Changes to a minibinder against a Rho-GAP domain-containing protein

The target was a Rho-GAP domain-containing protein from Anncaliia algerae PRA339.

Target sequence: MNTVGPVTNSNAAEEYDFLDIKTQTYLRKKCANKYNNKGIINSFFDFINPFNHCLSYESKPKISPYIFKVIRYLIKEGTRTERIFDIPSNPYVTDGLCQLIKYNKEVDLSDFDIYTIANACKQYIREELDGLIPKDISVTLEKNIKKGNPLKDLEYLPFTLEHEKRILLIHLFTLFKKIDENSYFNGMTLKNIFICSAPSILPKIVQKNLRDFIPMTEILVNIYNLDFRYVPSKLIDN

Starting binder sequence: SAEDALLLFKNIAPEDRLYIDVNEDGRLVEVPPPGGEDNPTDEQRAARAALFADATEVYDELAAAEQ

All structures and binding effects here came from computation, not measurement.

The first mutant changed the binder's Arg17 to Thr and Ala55 to Gly. Arg17, in a loop, had rested on the target's Pro91 and formed a salt bridge with its Asp95; Ala55, in helix 2, had grazed its Leu210. Relative to the starting design, the initial incumbent, predicted binding fell sharply. No reliable pose emerged. Threonine cannot keep the salt bridge and glycine tends to destabilize helices, so either could have contributed.

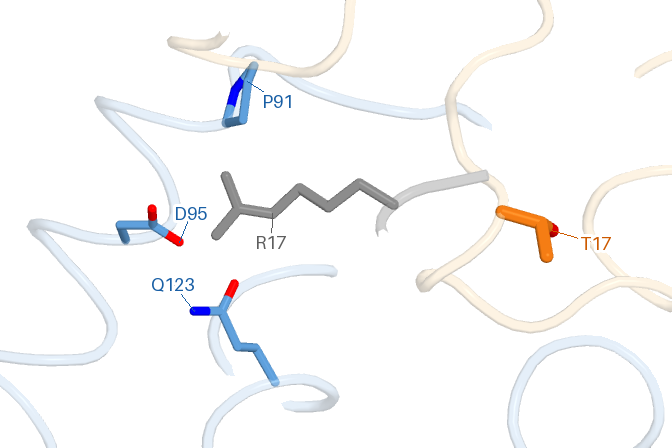
Arg17 to Thr, laid onto the earlier pose near Pro91, Asp95 and Gln123, with the old side chain gray, the new one orange and target residues blue. Throughout, dashed lines are the polar contacts of just the one model drawn; the text follows the consensus of the predictions, so the two can differ.

Next came Pro14 to Gly, Asp54 to Val and Glu57 to Gln. Pro14, in helix 1, had leaned on the target's Arg126, while in helix 2 Asp54 had brushed its Leu210 and Glu57 had paired with its Arg211. With these in place, the binder was expected to bind far worse. It could not be placed with confidence, perhaps because both proline's rigidity and a charge pair were gone.

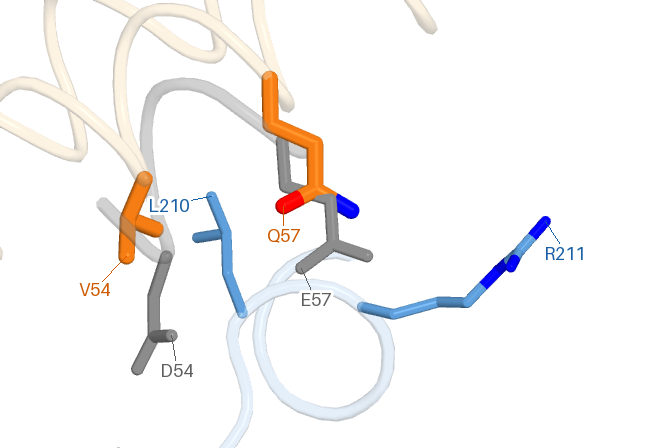
Glu57 to Gln and Asp54 to Val, with the target's Leu210 and Arg211.

Asn11 to Gln altered a helix 1 residue that had hydrogen-bonded to the target's Lys122 and lain against its Cys196. Grafting it onto the incumbent greatly improved the modelled grip, and this mutant became the incumbent. Gln11 kept the same partners, while the binder's Asp38 and Leu51 lost contacts. The longer amide may have reached Lys122 more comfortably, though the contacts alone did not explain the gain.

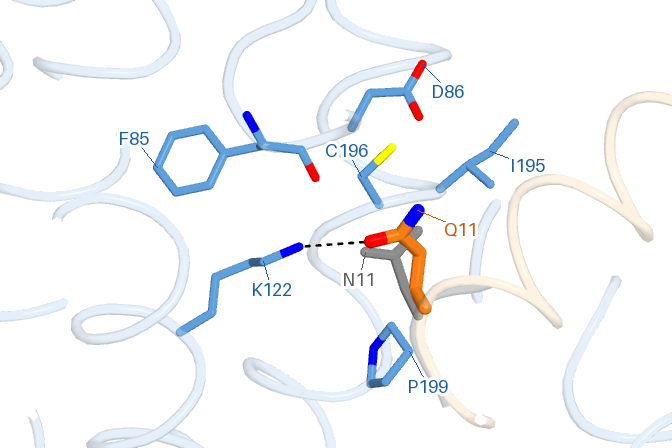
Asn11 to Gln, near the target's Asp86, Lys122 and Cys196.

Glu15 to Phe was paired with Asn39 to Asp. Glu15, in helix 1, had formed a salt bridge with the target's Arg126 while sitting near its like-charged Glu127; Asn39, in a loop, had no lasting contact. The pair left the predicted hold much looser. The binder shifted, Phe15 landed on the target's Leu210, and the binder's Leu7, Leu8 and Phe9 each lost some packing. The ring may have favored a pose that suited the rest of helix 1 poorly.

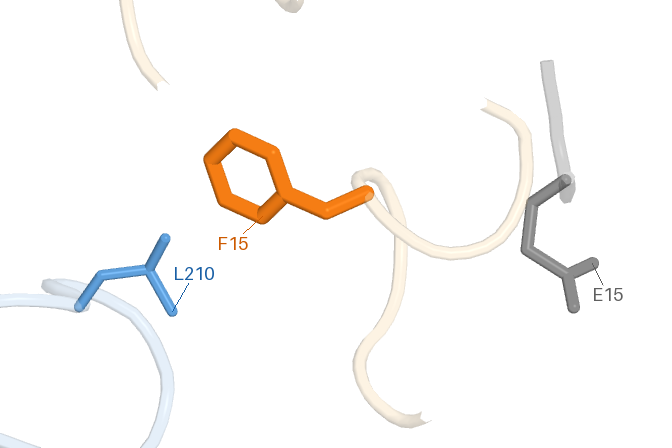
Glu15 to Phe beside the target's Leu210, with the old binder laid onto the new pose.

Phe9 to Tyr added a hydroxyl to a helix 1 ring that had lain on the target's Leu210 and Ile214. Computed affinity was roughly maintained, and the incumbent stayed. Tyr9 kept Leu210 but not Ile214. A new salt bridge from the binder's Lys10 to the target's Asp86 may have helped offset lost packing.

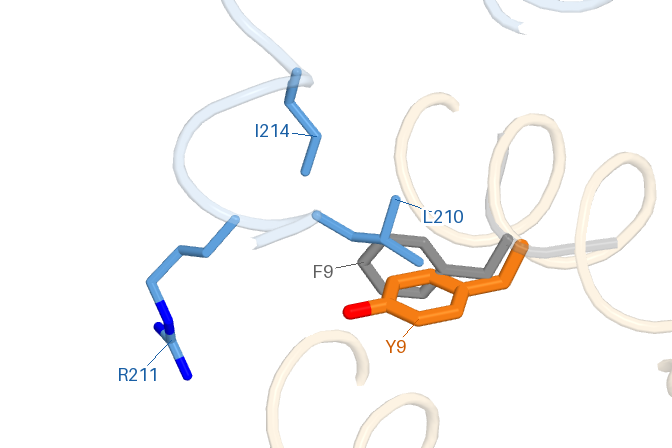
Phe9 to Tyr, with the target's Leu210, Arg211 and Ile214.

Glu15 to Val replaced the acid that had paired with the target's Arg126. Its effect on predicted binding was a large reduction. Val15 only skimmed the target's Glu127, and the binder's Arg17 lost its salt bridge to Asp95. Valine was probably too short to offer Arg126 packing in place of the charge pair, and it suits helices poorly.

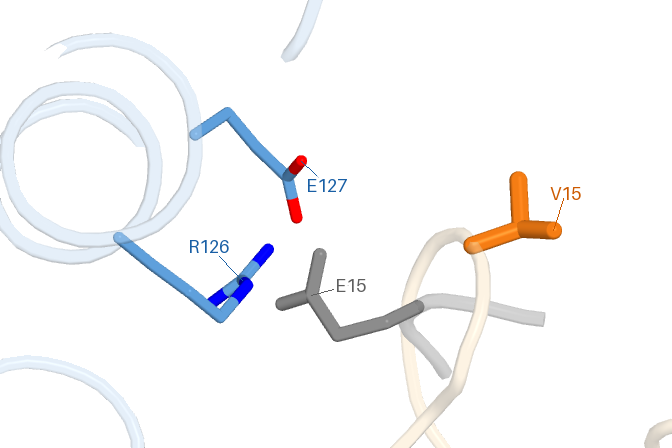
Glu15 to Val, with the target's Arg126 and Glu127.

Another mutant combined Asp4 to Ser, Gln11 to Asn and Asp38 to Phe. Asp4, in helix 1, had paired with the target's Lys191 and touched its Ile195; Gln11 had bonded to its Lys122; Asp38, in a loop, had grazed its Tyr92. So altered, the binder was predicted to bind much worse. The pose moved, Ser4 lost the salt bridge, Asn11 still reached Lys122, and Phe38 gained no real packing. Undoing the earlier glutamine change likely accounted for some of the loss.

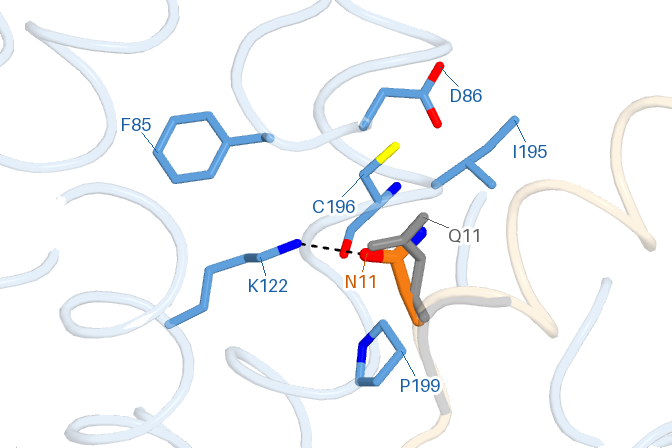
Gln11 to Asn, near the target's Lys122, Cys196 and Pro199.

Ala55 to Phe and Ala63 to Val both fell in helix 2, where Ala55 had scarcely reached the target's Leu210 and Ala63 had no steady partner. Adding them improved the modelled grip, and both passed into the new incumbent. Phe55 now packed against Leu210, as did the binder's Val58, while Val63 stayed off the target. Better burial of that leucine was the likely reason, though neither change was tested alone.

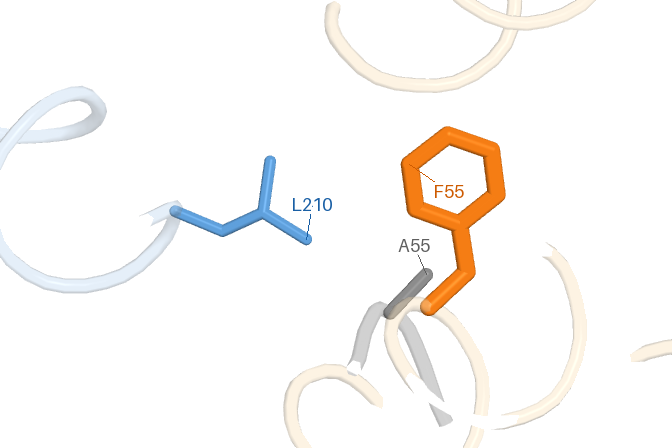
Ala55 to Phe, with the target's Leu210.

Glu3 to Ala, in helix 1, and Asp60 to Asn, in helix 2, removed acids that had no persistent target contact. They left the predicted hold about as it was, and the incumbent stood. Neither new residue engaged the target, so these charges probably mattered little.

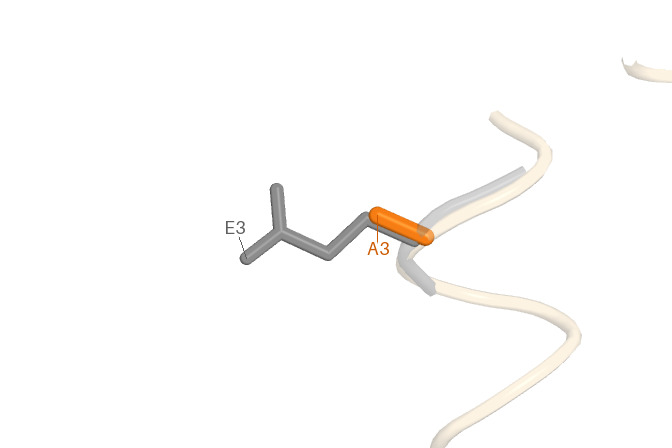
Glu3 to Ala, with no target residue near enough to draw.

Leu7 to Gln came with Phe55 to Met. Leu7, in helix 1, had nestled against the target's Asn192, Ile195 and Cys196, and Phe55 had covered its Leu210. Expected affinity was essentially maintained, and neither change was kept. Gln7 hydrogen-bonded to the target's Asp86 and Asn192 while still touching Ile195 and Cys196, and Met55 stayed on Leu210. The partly polar site around position 7 seemed able to accommodate an amide.

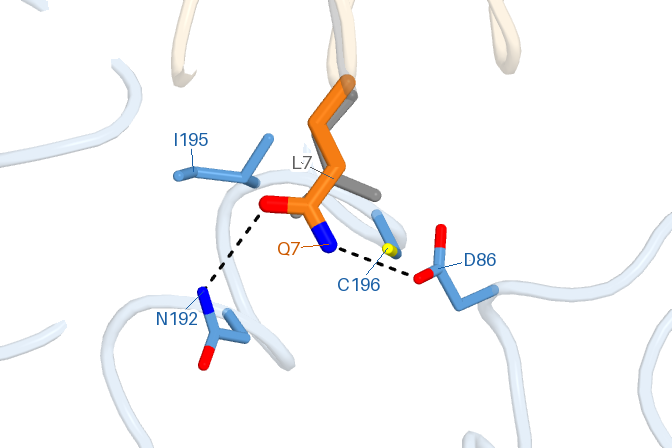
Leu7 to Gln, with the target's Asp86, Asn192, Ile195 and Cys196.

Leu7 to Phe, Phe9 to Leu and Glu61 to Gln went in together. Leu7 had sat by the target's Ile195 and Cys196, Phe9 had spanned its Leu210 and Ile214, and Glu61, in helix 2, had paired with its Arg211. The computed result was much weaker binding. Phe7 added contact with the target's Asp86, but Leu9 missed Ile214, Gln61 kept only a hydrogen bond to Arg211, and the binder's Glu57 lost its bridge there too. Weaker charge pairing was one plausible cause.

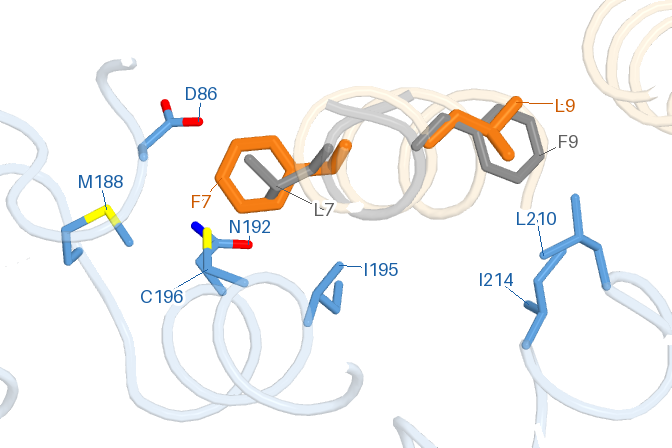
Leu7 to Phe and Phe9 to Leu, near the target's Asp86, Ile195, Leu210 and Ile214.

Gln11 to Tyr, Val58 to Trp and Glu61 to Gln followed. Gln11 had bonded to the target's Lys122, Val58 in helix 2 had touched its Leu210 and Arg211, and Glu61 had paired with that arginine. With them, the binder was expected to bind far worse. Tyr11 hydrogen-bonded to the target's Ser200 instead, Trp58 also reached its Ile214, and Gln61 lost steady contact. The binder's Leu7 and Leu8 shed packing, suggesting that the bulky rings had disturbed the seating of helix 1.

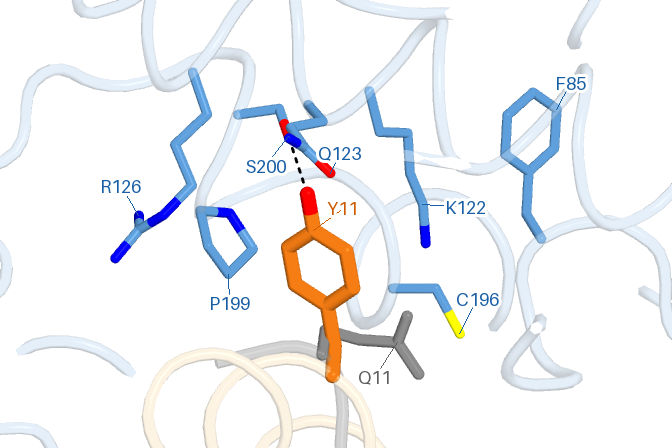
Gln11 to Tyr, near the target's Lys122, Pro199 and Ser200.

The next changes were Leu8 to Trp, Phe9 to Gln and Glu57 to Trp. Leu8, in helix 1, had fitted among the target's Ile195, Pro199, Phe213, Ile214 and Thr217; Phe9 had covered its Leu210 and Ile214; Glu57 had paired with its Arg211. Grafting these on drastically loosened the predicted grip. No dependable pose was found. A crowded pocket, a polar group on a greasy patch and a lost salt bridge were all possible causes.

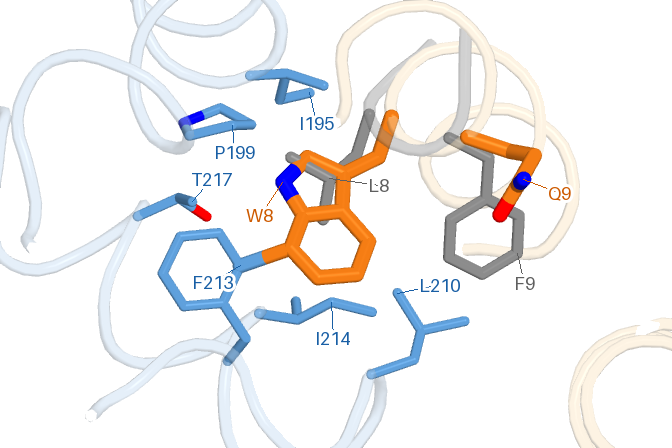
Leu8 to Trp and Phe9 to Gln, near the target's Ile195, Leu210, Phe213 and Ile214.

Gln11 to Leu replaced the amide that had bonded to the target's Lys122 and touched its Cys196. It left the modelled hold far looser. Leu11 retained only Cys196, and the binder's Leu7, Leu8 and Arg17 lost some packing. This single change suggested that the site needed a hydrogen-bonding tip as well as glutamine's reach.

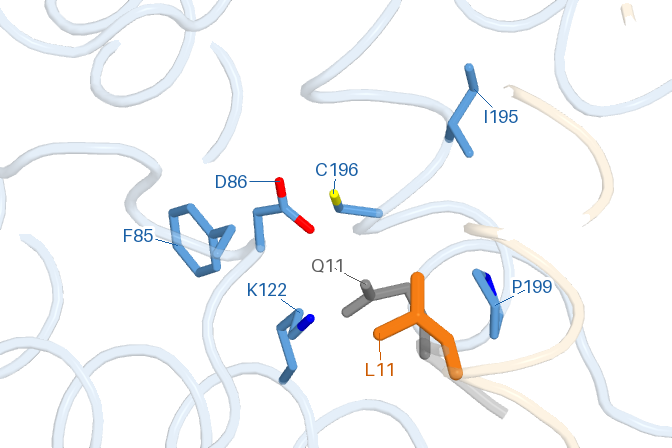
Gln11 to Leu, near the target's Asp86, Lys122 and Cys196.

Glu15 to Phe and Asn39 to Asp were then tried with Asp60 to Asn. In this incumbent, Glu15 had formed salt bridges with the target's Arg126 and Lys204 while lying near its Glu127; Asn39 and Asp60 had no steady contacts. Predicted affinity improved, and the mutant became the incumbent. Phe15 lay against the target's Gln123 and Arg126, Gln11 gained a hydrogen bond to the backbone of its Asp86, and Asp39 and Asn60 stayed clear. A ring can stack on arginine without repelling Glu127. The earlier mutant with Phe15 and Asp39 had lacked Phe55, Val63 and Asn60; perhaps Phe55, by occupying Leu210, now preserved the pose.

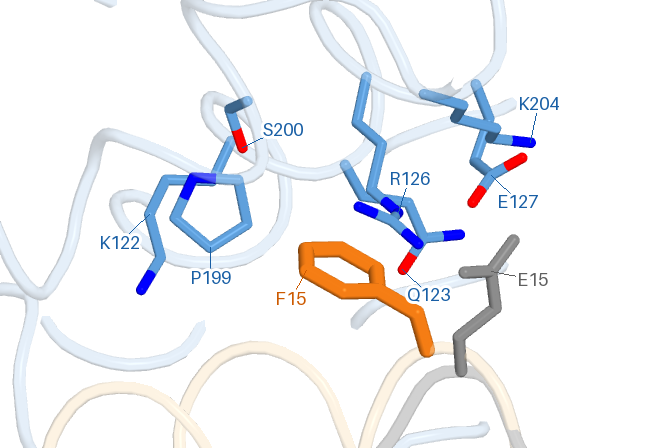
Glu15 to Phe, near the target's Gln123, Arg126, Glu127 and Lys204.

That mutant was the best overall, with a confidently modelled interface and far better predicted binding than the start. It carried Asn11 to Gln, Glu15 to Phe, Asn39 to Asp, Ala55 to Phe, Asp60 to Asn and Ala63 to Val.

Final binder sequence: SAEDALLLFKQIAPFDRLYIDVNEDGRLVEVPPPGGEDDPTDEQRAARAALFADFTEVYNELVAAEQ

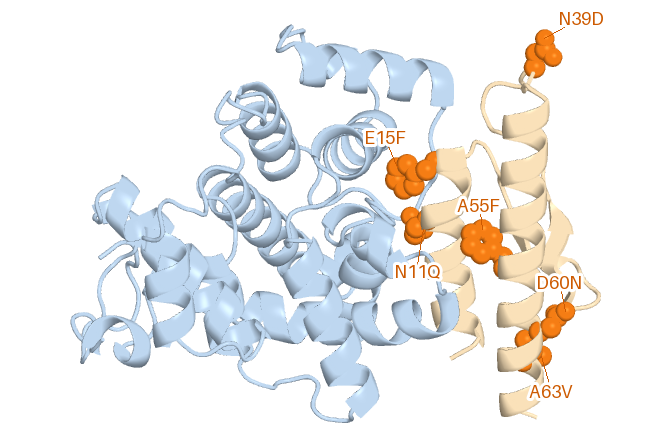
The final complex, with the target pale blue, the binder pale orange and side chains that differ from the start as orange spheres.

The predictions favored a binder whose helix 1 laid Leu7, Leu8, Phe9 and Ile12 along the target's largely hydrophobic surface of Ile195, Cys196, Pro199, Leu210, Phe213 and Ile214, with Gln tolerated at 7 and Tyr at 9. The clearest preference was Gln at binder position 11, bonding to the target's Lys122. They also favored a large hydrophobic side chain at 55, Phe or Met, over the target's Leu210, and Phe at 15 against its Arg126, though only in the later background.

The best designs kept the binder's Asp4 on the target's Lys191, Arg17 on its Asp95, and Glu57 and Glu61 on its Arg211, although these residues were only ever changed alongside others. The predictions argued against Leu or Asn at 11 and Val at 15 and, less certainly, against bulky rings at 8, 11 or 58 and glycine at 14 or 55.